# Mutating a minibinder against a luciferase family protein

The target is a luciferase family protein from an unclassified Halomarina.

Target sequence, possibly a single domain: MSIDTNLDSSSRVEEVIGEVARWPGITVADHRYGGREFRLGEREVGHVHYTGTVDIAFPKLVHDALVDAGWTEAHHVVPHSTWTTFRVRSDADVQRALDLLRLSYLYNALSRADTPDAAAALDAVDLGAELDRIDPPTVVRKRFAALRDRVGY

Starting binder sequence: SLKELLEKYKKEELEYVEKNYPSLSKKDREILAEIFAYYSPPDEVSDEDQKEYNKLKDEYEEKSEKFASKI

Folding the sequences together gives this model.
Amino acid sequence: MSIDTNLDSSSRVEEVIGEVARWPGITVADHRYGGREFRLGEREVGHVHYTGTVDIAFPKLVHDALVDAGWTEAHHVVPHSTWTTFRVRSDADVQRALDLLRLSYLYNALSRADTPDAAAALDAVDLGAELDRIDPPTVVRKRFAALRDRVGY
Amino acid sequence: SLKELLEKYKKEELEYVEKNYPSLSKKDREILAEIFAYYSPPDEVSDEDQKEYNKLKDEYEEKSEKFASKI
């Protein structure tokens, strides 16, 4: 982390924030107790603390699959919840954090495809290409396919 | 409805908390179960129910933070 700024944050956290902030439909707000929160309309996609902790809520099936596959961990305070906690400690962790946030973004966009912010997100996205790039566990890919079919996207 | 879903979650979380936090008082286990139940965002709800959940989550985040400082 550079000391030459008035923000007490690491460059890796700033990279995550800067990247997610560019995603269509995303708004960024201050997160309680030090960090940034990403929203797609009324739904929180996730948040990052300036300490490097990334918290993301997923539907339970997706949450369990990602935790079981070692992509992220159950939430450090509420481990039984649908929240996950991922710590950014290396340059490689930045990409994993972005991929996890991207999965949440895509899921929330699909699940609320009838809202303006989600529609804008989906217009900018090739879901098949995104899932091929991220290559999440098969259970997760199947859940996205089922949701896509149900909402007619 | 949102209220029915959250009450269902509360019952499920109490079973989990009773099993995994036996050293907490009964009162504290009930508080923790409520926090866990309201902490997980609902998956597919109307825009109106999502706004109501967001308001409730803000209230429960304060409660969660106070409770976490005790453990």
């Amino acid at each position: 982390m550079s000391i030459d700024t008035n923000l007490d944050s690491s460059s890796r956290v700033e990279e995550v924030i800067g990247e997610v902030a560019r995603w269509p439909g995303i708004t960024v707000a201050d997160h309680r107790y030090g960090g940034r929160e990403f929203r797609l309309g009324e739904r929180e996609v996730g948040h990052v603390h300036y300490t490097g902790t990334v918290d993301i809520a997923f539907p339970k099936l997706v949450h369990d699959a990602l935790v079981d596959a070692g992509w992220t961990e159950a939430h450090h305070v509420v481990p039984h919840s649908t929240w996950t906690t991922f710590r950014v400690r290396s340059d490689a962790d930045v990409q994993r954090a972005l991929d996890l946030l991207r999965l949440s973004y895509l899921y929330n966009a699909l699940s609320r495809a009838d809202t303006p912010d989600a529609a804008a997100a989906l217009d900018a996205v090739d879901l098949g290409a995104e899932l091929d790039r991220i290559d999440p566990p098969t259970v997760v890919r199947k859940r996205f396919a089922a949701l896509r079919d149900r909402v007619g996207y | 409805s949102l209220k029915e879903l959250l009450e269902k979650y509360k019952k499920e979380e109490l079973e989990y908390v009773e099993k995994n936090y036996p050293s907490l008082s009964k009162k504290d286990r009930e508080i923790l179960a409520e926090i866990f139940a309201y902490y997980s965002p609902p998956d597919e709800v109307s825009d109106e129910d999502q706004k109501e959940y967001n308001k409730l989550k803000d209230e429960y985040e304060e409660k969660s933070e106070k409770f976490a400082s005790k453990i």

All structures and effects described here are computed predictions rather than measurements, and real binding may differ.

## Mutant 1: D58Y

D58Y, in binder helix 3, leaves predicted affinity about level with the starting design, which serves as the reference. Asp58 only grazes target Arg32, whereas Tyr58 lies against it and hydrogen bonds to it through the backbone. Other contacts come and go, with binder Glu65 losing its hydrogen bond to target Tyr33, so gains and losses may cancel. The mutation is not kept.

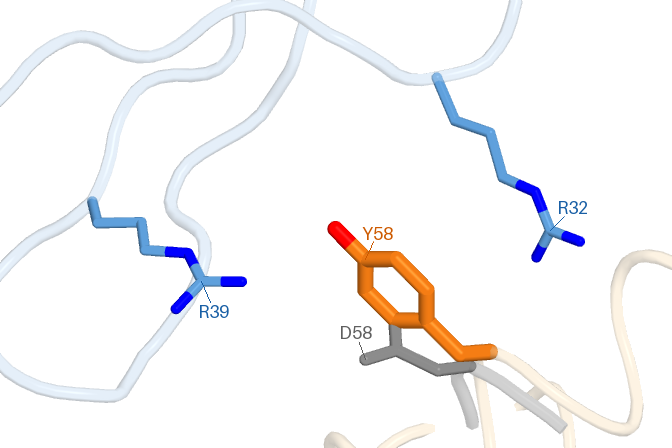
D58Y, with the old side chain in gray, the new one in orange, and target Arg32 and Arg39 in blue. The close-ups each come from a single predicted structure, whose polar contacts are dashed; only those that persist from model to model count as bonds in the text.

## Mutant 2: Y16S

The helix 1 mutation Y16S ranks lower than the reference and is dropped. Tyr16 rests against His80 in a target loop, and with serine the binder cannot be placed reliably. Serine is probably too short to replace the ring's contact.

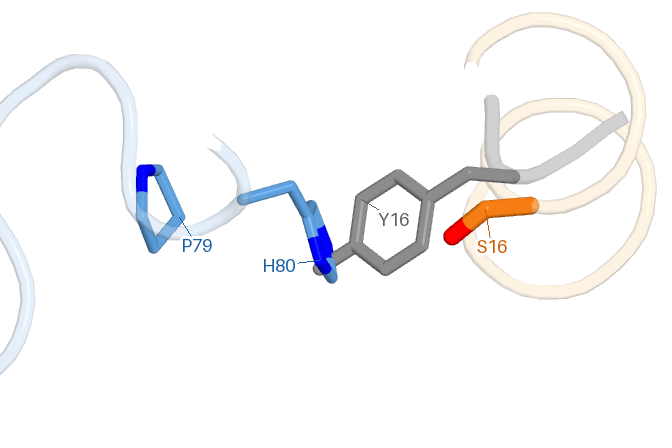
Y16S beside target Pro79 and His80.

## Mutant 3: E65R

The predicted effect of E65R, in helix 3, is roughly neutral, and the reference stands. Glu65 both touches and hydrogen bonds to target Tyr33, while Arg65 keeps only the packing. Tolerance of a charge reversal suggests that this hydrogen bond contributes little.

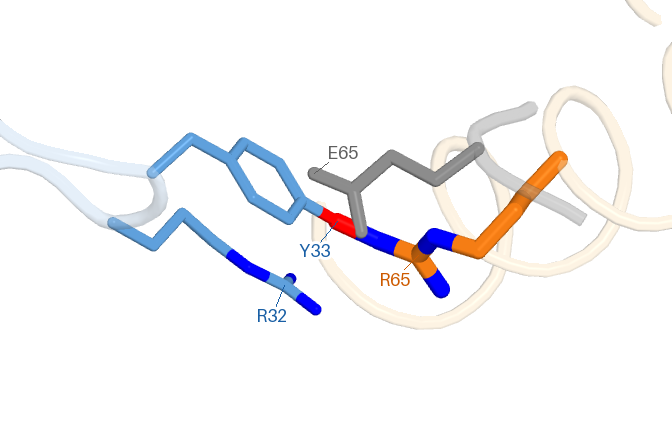
E65R with target Arg32 and Tyr33.

## Mutant 4: D43N and E44I

With D43N and E44I, in the loop between binder helices 2 and 3, predicted affinity is lower. In the reference, Asp43 lies against target Pro59 and Tyr107, hydrogen bonds to that tyrosine and forms a salt bridge with target Arg143. Binder Glu44 pairs with target Arg143 and Arg150.

The mutant has no dependable binding geometry. Removing two negative charges beside these arginines is a plausible cause, though their separate shares are unknown. Neither mutation is kept.

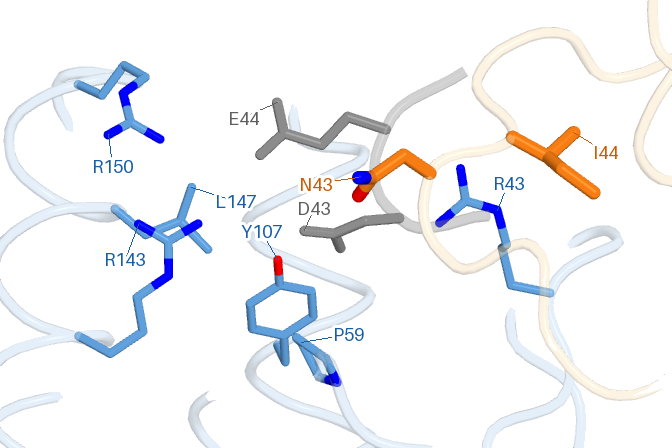
D43N and E44I among target residues including Pro59, Tyr107, Arg143 and Arg150.

## Mutant 5: E65D

E65D ranks higher and becomes the reference. The shorter Asp65 gives up packing against target Tyr33 but keeps the hydrogen bond and adds a salt bridge to target Arg32. Binder Phe36 also gains contact with target His80, and binder Glu61 with Arg32. The new charge pair, which neither glutamate nor arginine makes at position 65, may explain the gain.

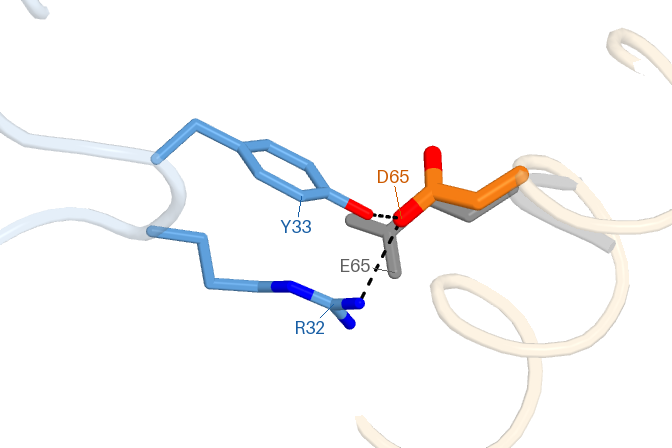
E65D next to target Arg32 and Tyr33.

## Mutant 6: P42L, D43N and K57Y

Combining P42L and D43N in the loop with K57Y in helix 3 has a strongly negative predicted effect, and all three are discarded. In the reference, the Pro42 backbone hydrogen bonds to target Arg43, Asp43 hydrogen bonds to target Tyr107, and Lys57 brushes target Trp83. The mutant's placement is uncertain. D43N also appears in mutant 4, which makes it a suspect, but neither mutant isolates it.

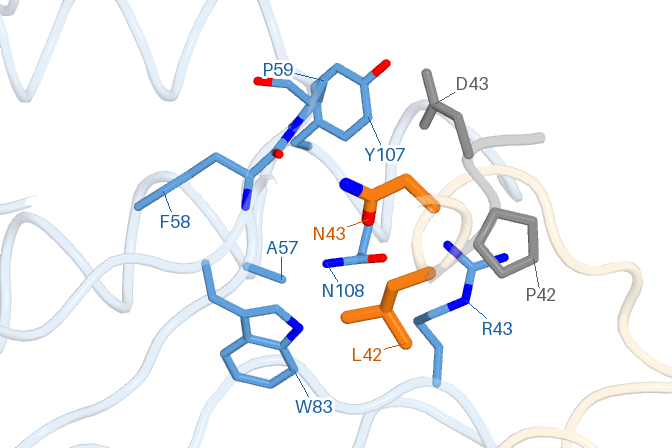
D43N and P42L with target residues including Arg43, Pro59, Trp83 and Tyr107.

## Mutant 7: Y21D and E62R

Predicted affinity is far lower with Y21D, in the loop after helix 1, and E62R, in helix 3. Neither original residue holds a consistent contact with the target, and the mutant yields no reliable complex, so contacts do not explain the result. Asp21 might unsettle the binder's fold, or Arg62 might be repelled by target Arg32. The reference is unchanged.

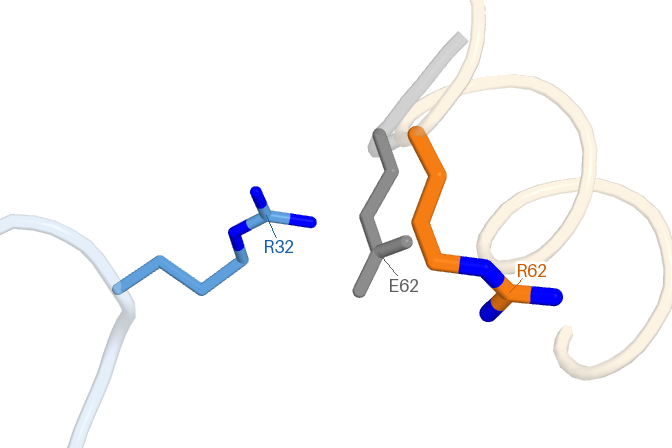
E62R, overlaid on the reference pose, with target Arg32.

## Mutant 8: E13T

E13T, in helix 1, ranks lower and is not kept. Glu13 hydrogen bonds to target His80, while Thr13 merely touches it, probably because the shorter side chain cannot position its oxygen for the bond. Hydrogen bonds from binder Tyr39 to target His75 and from binder Ser40 to target Thr82 also disappear.

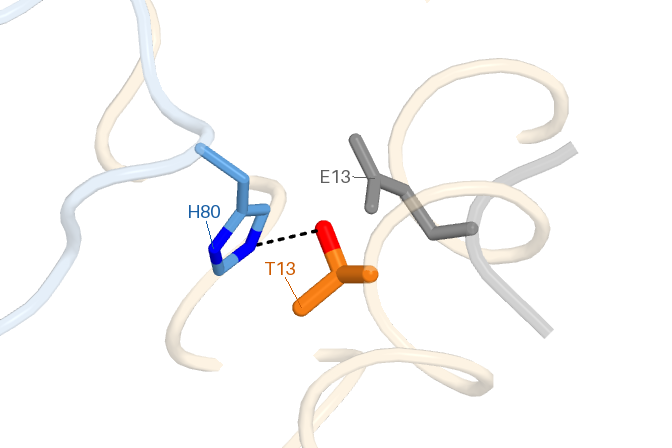
E13T beside target His80.

## Mutant 9: P42N, D58E and D65E

Together, P42N, D58E and the reversion D65E have a positive predicted effect, making this mutant the reference. Where Pro42 offers a backbone hydrogen bond to target Arg43, Asn42 nestles against target Phe58, Pro59 and Thr82. Asp58 has no stable partner, but the longer Glu58 forms a salt bridge with target Arg39. Glu65 returns to packing against target Tyr33, giving up the salt bridge and hydrogen bond of Asp65.

The binder also shifts on the target. Its Phe36 reaches target Pro79, and its Tyr39 backbone bonds to target Thr82 in place of Trp83. Replacing the rigid proline may allow this rearrangement, but no single mutation can be credited.

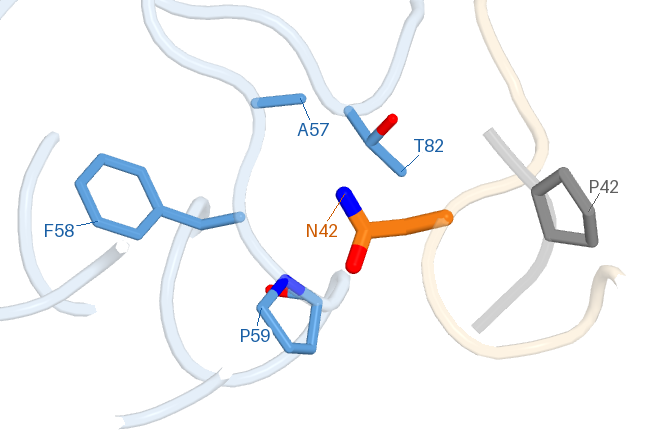
P42N with target Ala57, Phe58, Pro59 and Thr82.

## Mutant 10: Q50E

Predicted affinity is higher with Q50E, in helix 3, and the mutation is carried forward. Gln50 lies against target Glu42 and Arg43 and hydrogen bonds to the latter. Glu50 keeps that packing and forms salt bridges with both target Arg43 and Arg112. Adding a negative charge with almost no change in shape likely suits this pair of arginines. Further along the helix, binder Lys57 gains a salt bridge to target Glu37, and binder Glu58 switches from target Arg39 to Arg32.

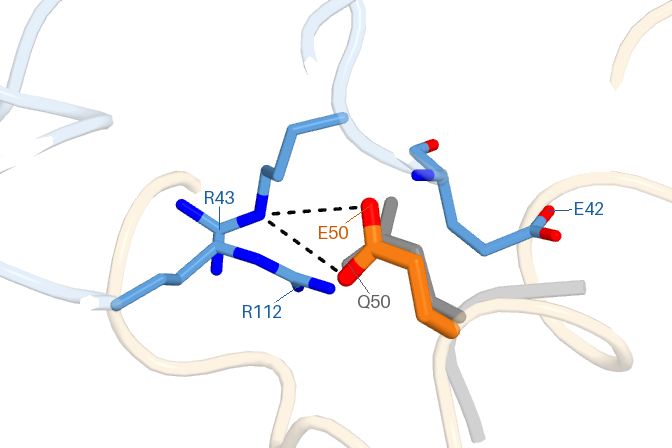
Q50E among target Glu42, Arg43 and Arg112.

## Mutant 11: S40N

S40N, in helix 2, ranks far lower and is dropped. Ser40 makes only glancing contact with target His80, Ser81 and Thr82, and with Asn40 the binding mode is unresolved. A larger side chain may be hard to accommodate so close to this loop without disturbing neighboring contacts.

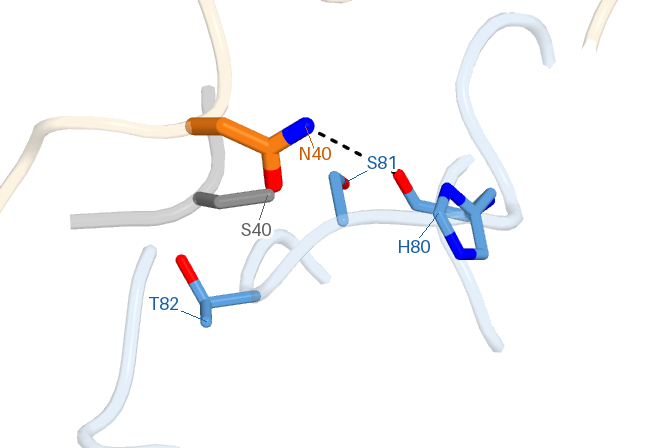
S40N alongside target His80, Ser81 and Thr82.

## Mutant 12: F36Y, S40N and E50Q

The predicted effect of F36Y and S40N in helix 2, together with the reversion E50Q, is strongly negative. Phe36 sits against target Val78, Pro79 and His80. Tyr36 trades Pro79 for target Ser81 and hydrogen bonds to the His80 backbone. Asn40 now touches Ser81 and bonds to the target Thr82 backbone, while Gln50 has a hydrogen bond to target Arg43 in place of the salt bridges.

Binder Glu13 loses His80, and the backbone pairing of binder Tyr39 with Thr82 breaks. The new hydrogen bonds seem not to repay these losses, though the blame cannot be divided here. None of the mutations is kept.

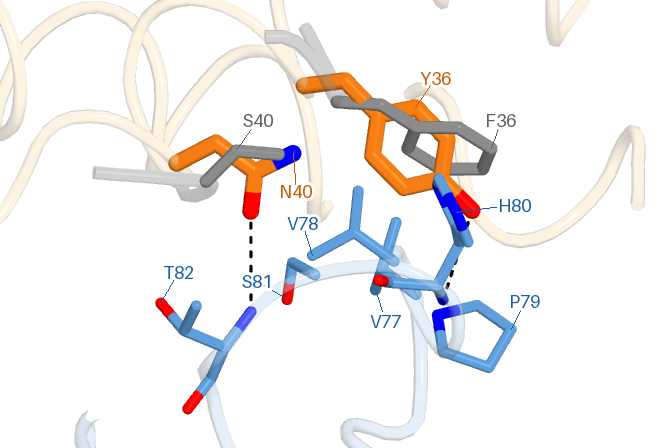
F36Y and S40N along the target loop from Val77 to Thr82.

## Mutant 13: I35L and S64A

The pair I35L, in helix 2, and S64A, in helix 3, ranks higher and becomes the reference. Residue 35 only skims target Val78 before and after. Ser64 lightly touches target Val77 and Val78, and Ala64 only Val77. Binder Asp47 gains packing against target Arg112, but other contacts are lost, so the interface offers little explanation. Leucine and alanine both favor helices more than the residues they replace and may steady the binder.

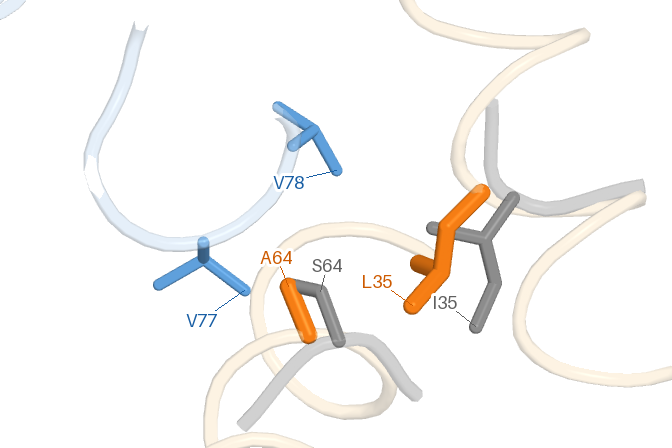
S64A and I35L near target Val77 and Val78.

## Mutant 14: F36Y and E50Q

F36Y with E50Q gives far lower predicted affinity, and the reference stands. Tyr36 again exchanges target Pro79 for Ser81 and bonds to the His80 backbone, and Gln50 cannot form the salt bridges to target Arg43 and Arg112. Binder Glu13 loses its hydrogen bond to His80, and binder Asp43 loses target Pro59 and Arg143. A large drop therefore occurs even without S40N.

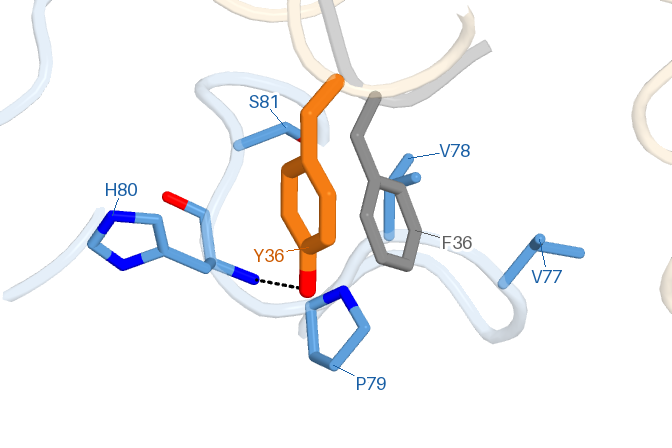
F36Y in the double mutant, with target Val77 through Ser81.

## Mutant 15: F36Y

F36Y alone ranks far lower and is discarded. As before, the ring leaves target Pro79 for Ser81 and gains a hydrogen bond to the His80 backbone. The same binder Glu13 and Asp43 contacts disappear, now with Glu50 in place. The added hydroxyl appears to reposition the ring at a cost to the wider interface. Since F36Y suffices for a large drop, it could account for much of the loss in mutants 12 and 14.

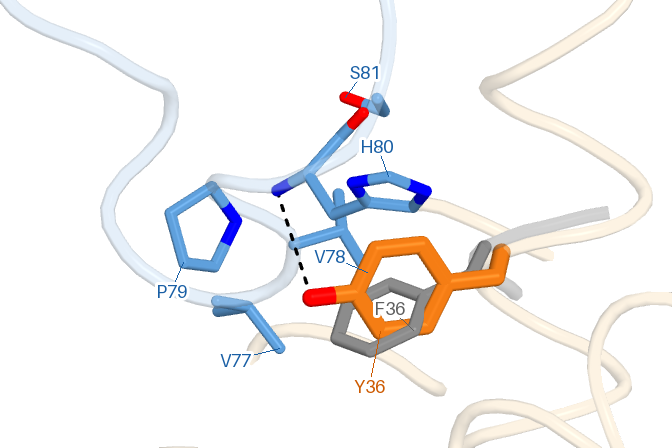
F36Y with target residues including Val78, Pro79, His80 and Ser81.

## Mutant 16: D43L

For the loop mutation D43L, the predicted effect is strongly negative, so Asp43 stays. The aspartate touches target Pro59 and Tyr107, hydrogen bonds to Tyr107 and pairs with target Arg143. With leucine, no trustworthy bound arrangement emerges. Leucine has a similar branched shape but can make neither polar interaction, which points to the carboxylate as the important feature. Both mutants containing the uncharged Asn43 fit this reading.

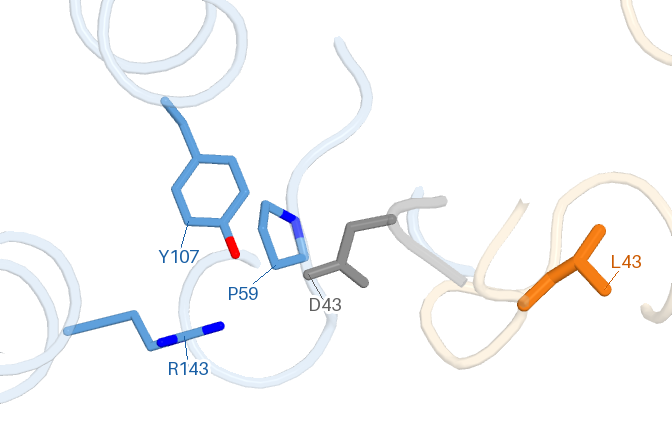
D43L, overlaid on the reference pose, with target Pro59, Tyr107 and Arg143.

## Mutant 17: Y16F, L35I and E65N

Predicted affinity is far lower when Y16F, the reversion L35I and E65N are combined, and none is kept. In the reference, Tyr16 rests on target His80, Leu35 skims target Val78 and Glu65 lies against target Tyr33. The mutant's position is too uncertain to assign contacts. Losing the Tyr16 hydroxyl or weakening the helices could contribute, but these causes cannot be separated.

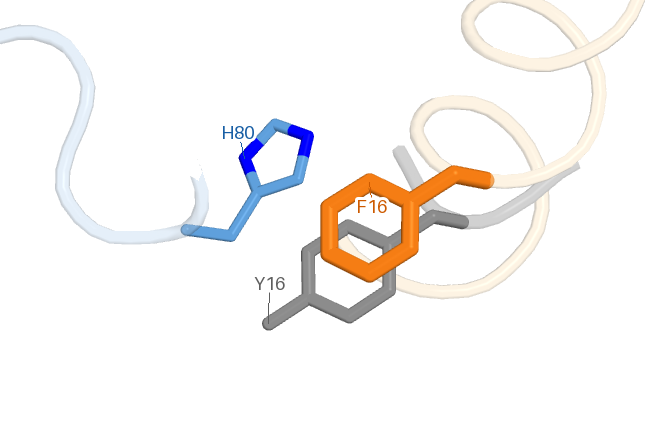
Y16F beside target His80.

## Final design

The best design is mutant 13, which ranks far higher than the start and has a confidently predicted interface. It carries I35L, P42N, Q50E, D58E and S64A, with position 65 back at its original glutamate.

Final binder sequence: SLKELLEKYKKEELEYVEKNYPSLSKKDREILAELFAYYSPNDEVSDEDEKEYNKLKEEYEEKAEKFASKI

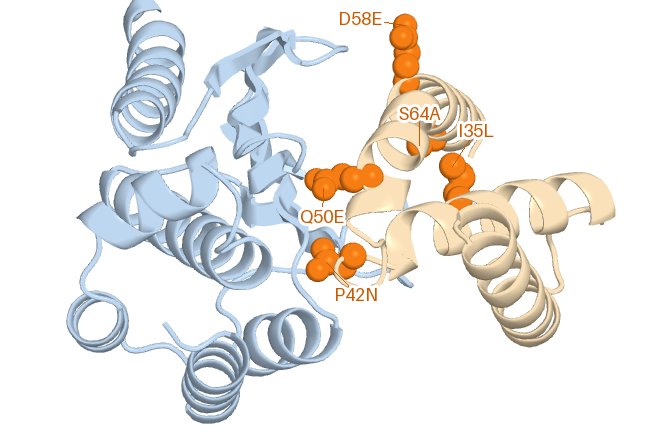
The final complex, with the target in pale blue, the binder in pale orange and side chains that differ from the start as orange spheres.

## What this target wants from a binder

The predictions favor a close fit around the target loop from Val77 to Thr82. On the binder, that means phenylalanine at 36 against Val78, Pro79 and His80, with tyrosine at 16 and a hydrogen bonding glutamate at 13 also engaging His80. Binder Tyr39 lies against target Val78 and Trp83 and pairs its backbone with Thr82, and a small serine is preferred at 40.

They also favor acidic side chains facing the target's arginines. The clearest cases are binder Asp43, at target Arg143 and Tyr107, and binder Glu50, between target Arg43 and Arg112. In the final model, binder Asp47 and Glu61 add salt bridges to target Arg112 and Arg32, respectively, while binder Lys57 pairs with target Glu37 and Glu44. Binder Asn42, Glu58, Leu35 and Ala64 are supported only in combinations. Position 65 is comparatively tolerant, accepting aspartate or arginine in the starting design.

The changes to avoid, according to the predictions, are removing the charge at binder position 43 or 50, shortening 13 or 16, enlarging 40 to asparagine and adding a hydroxyl at 36. An extra hydrogen bond is not expected to help when it displaces the contacts around it.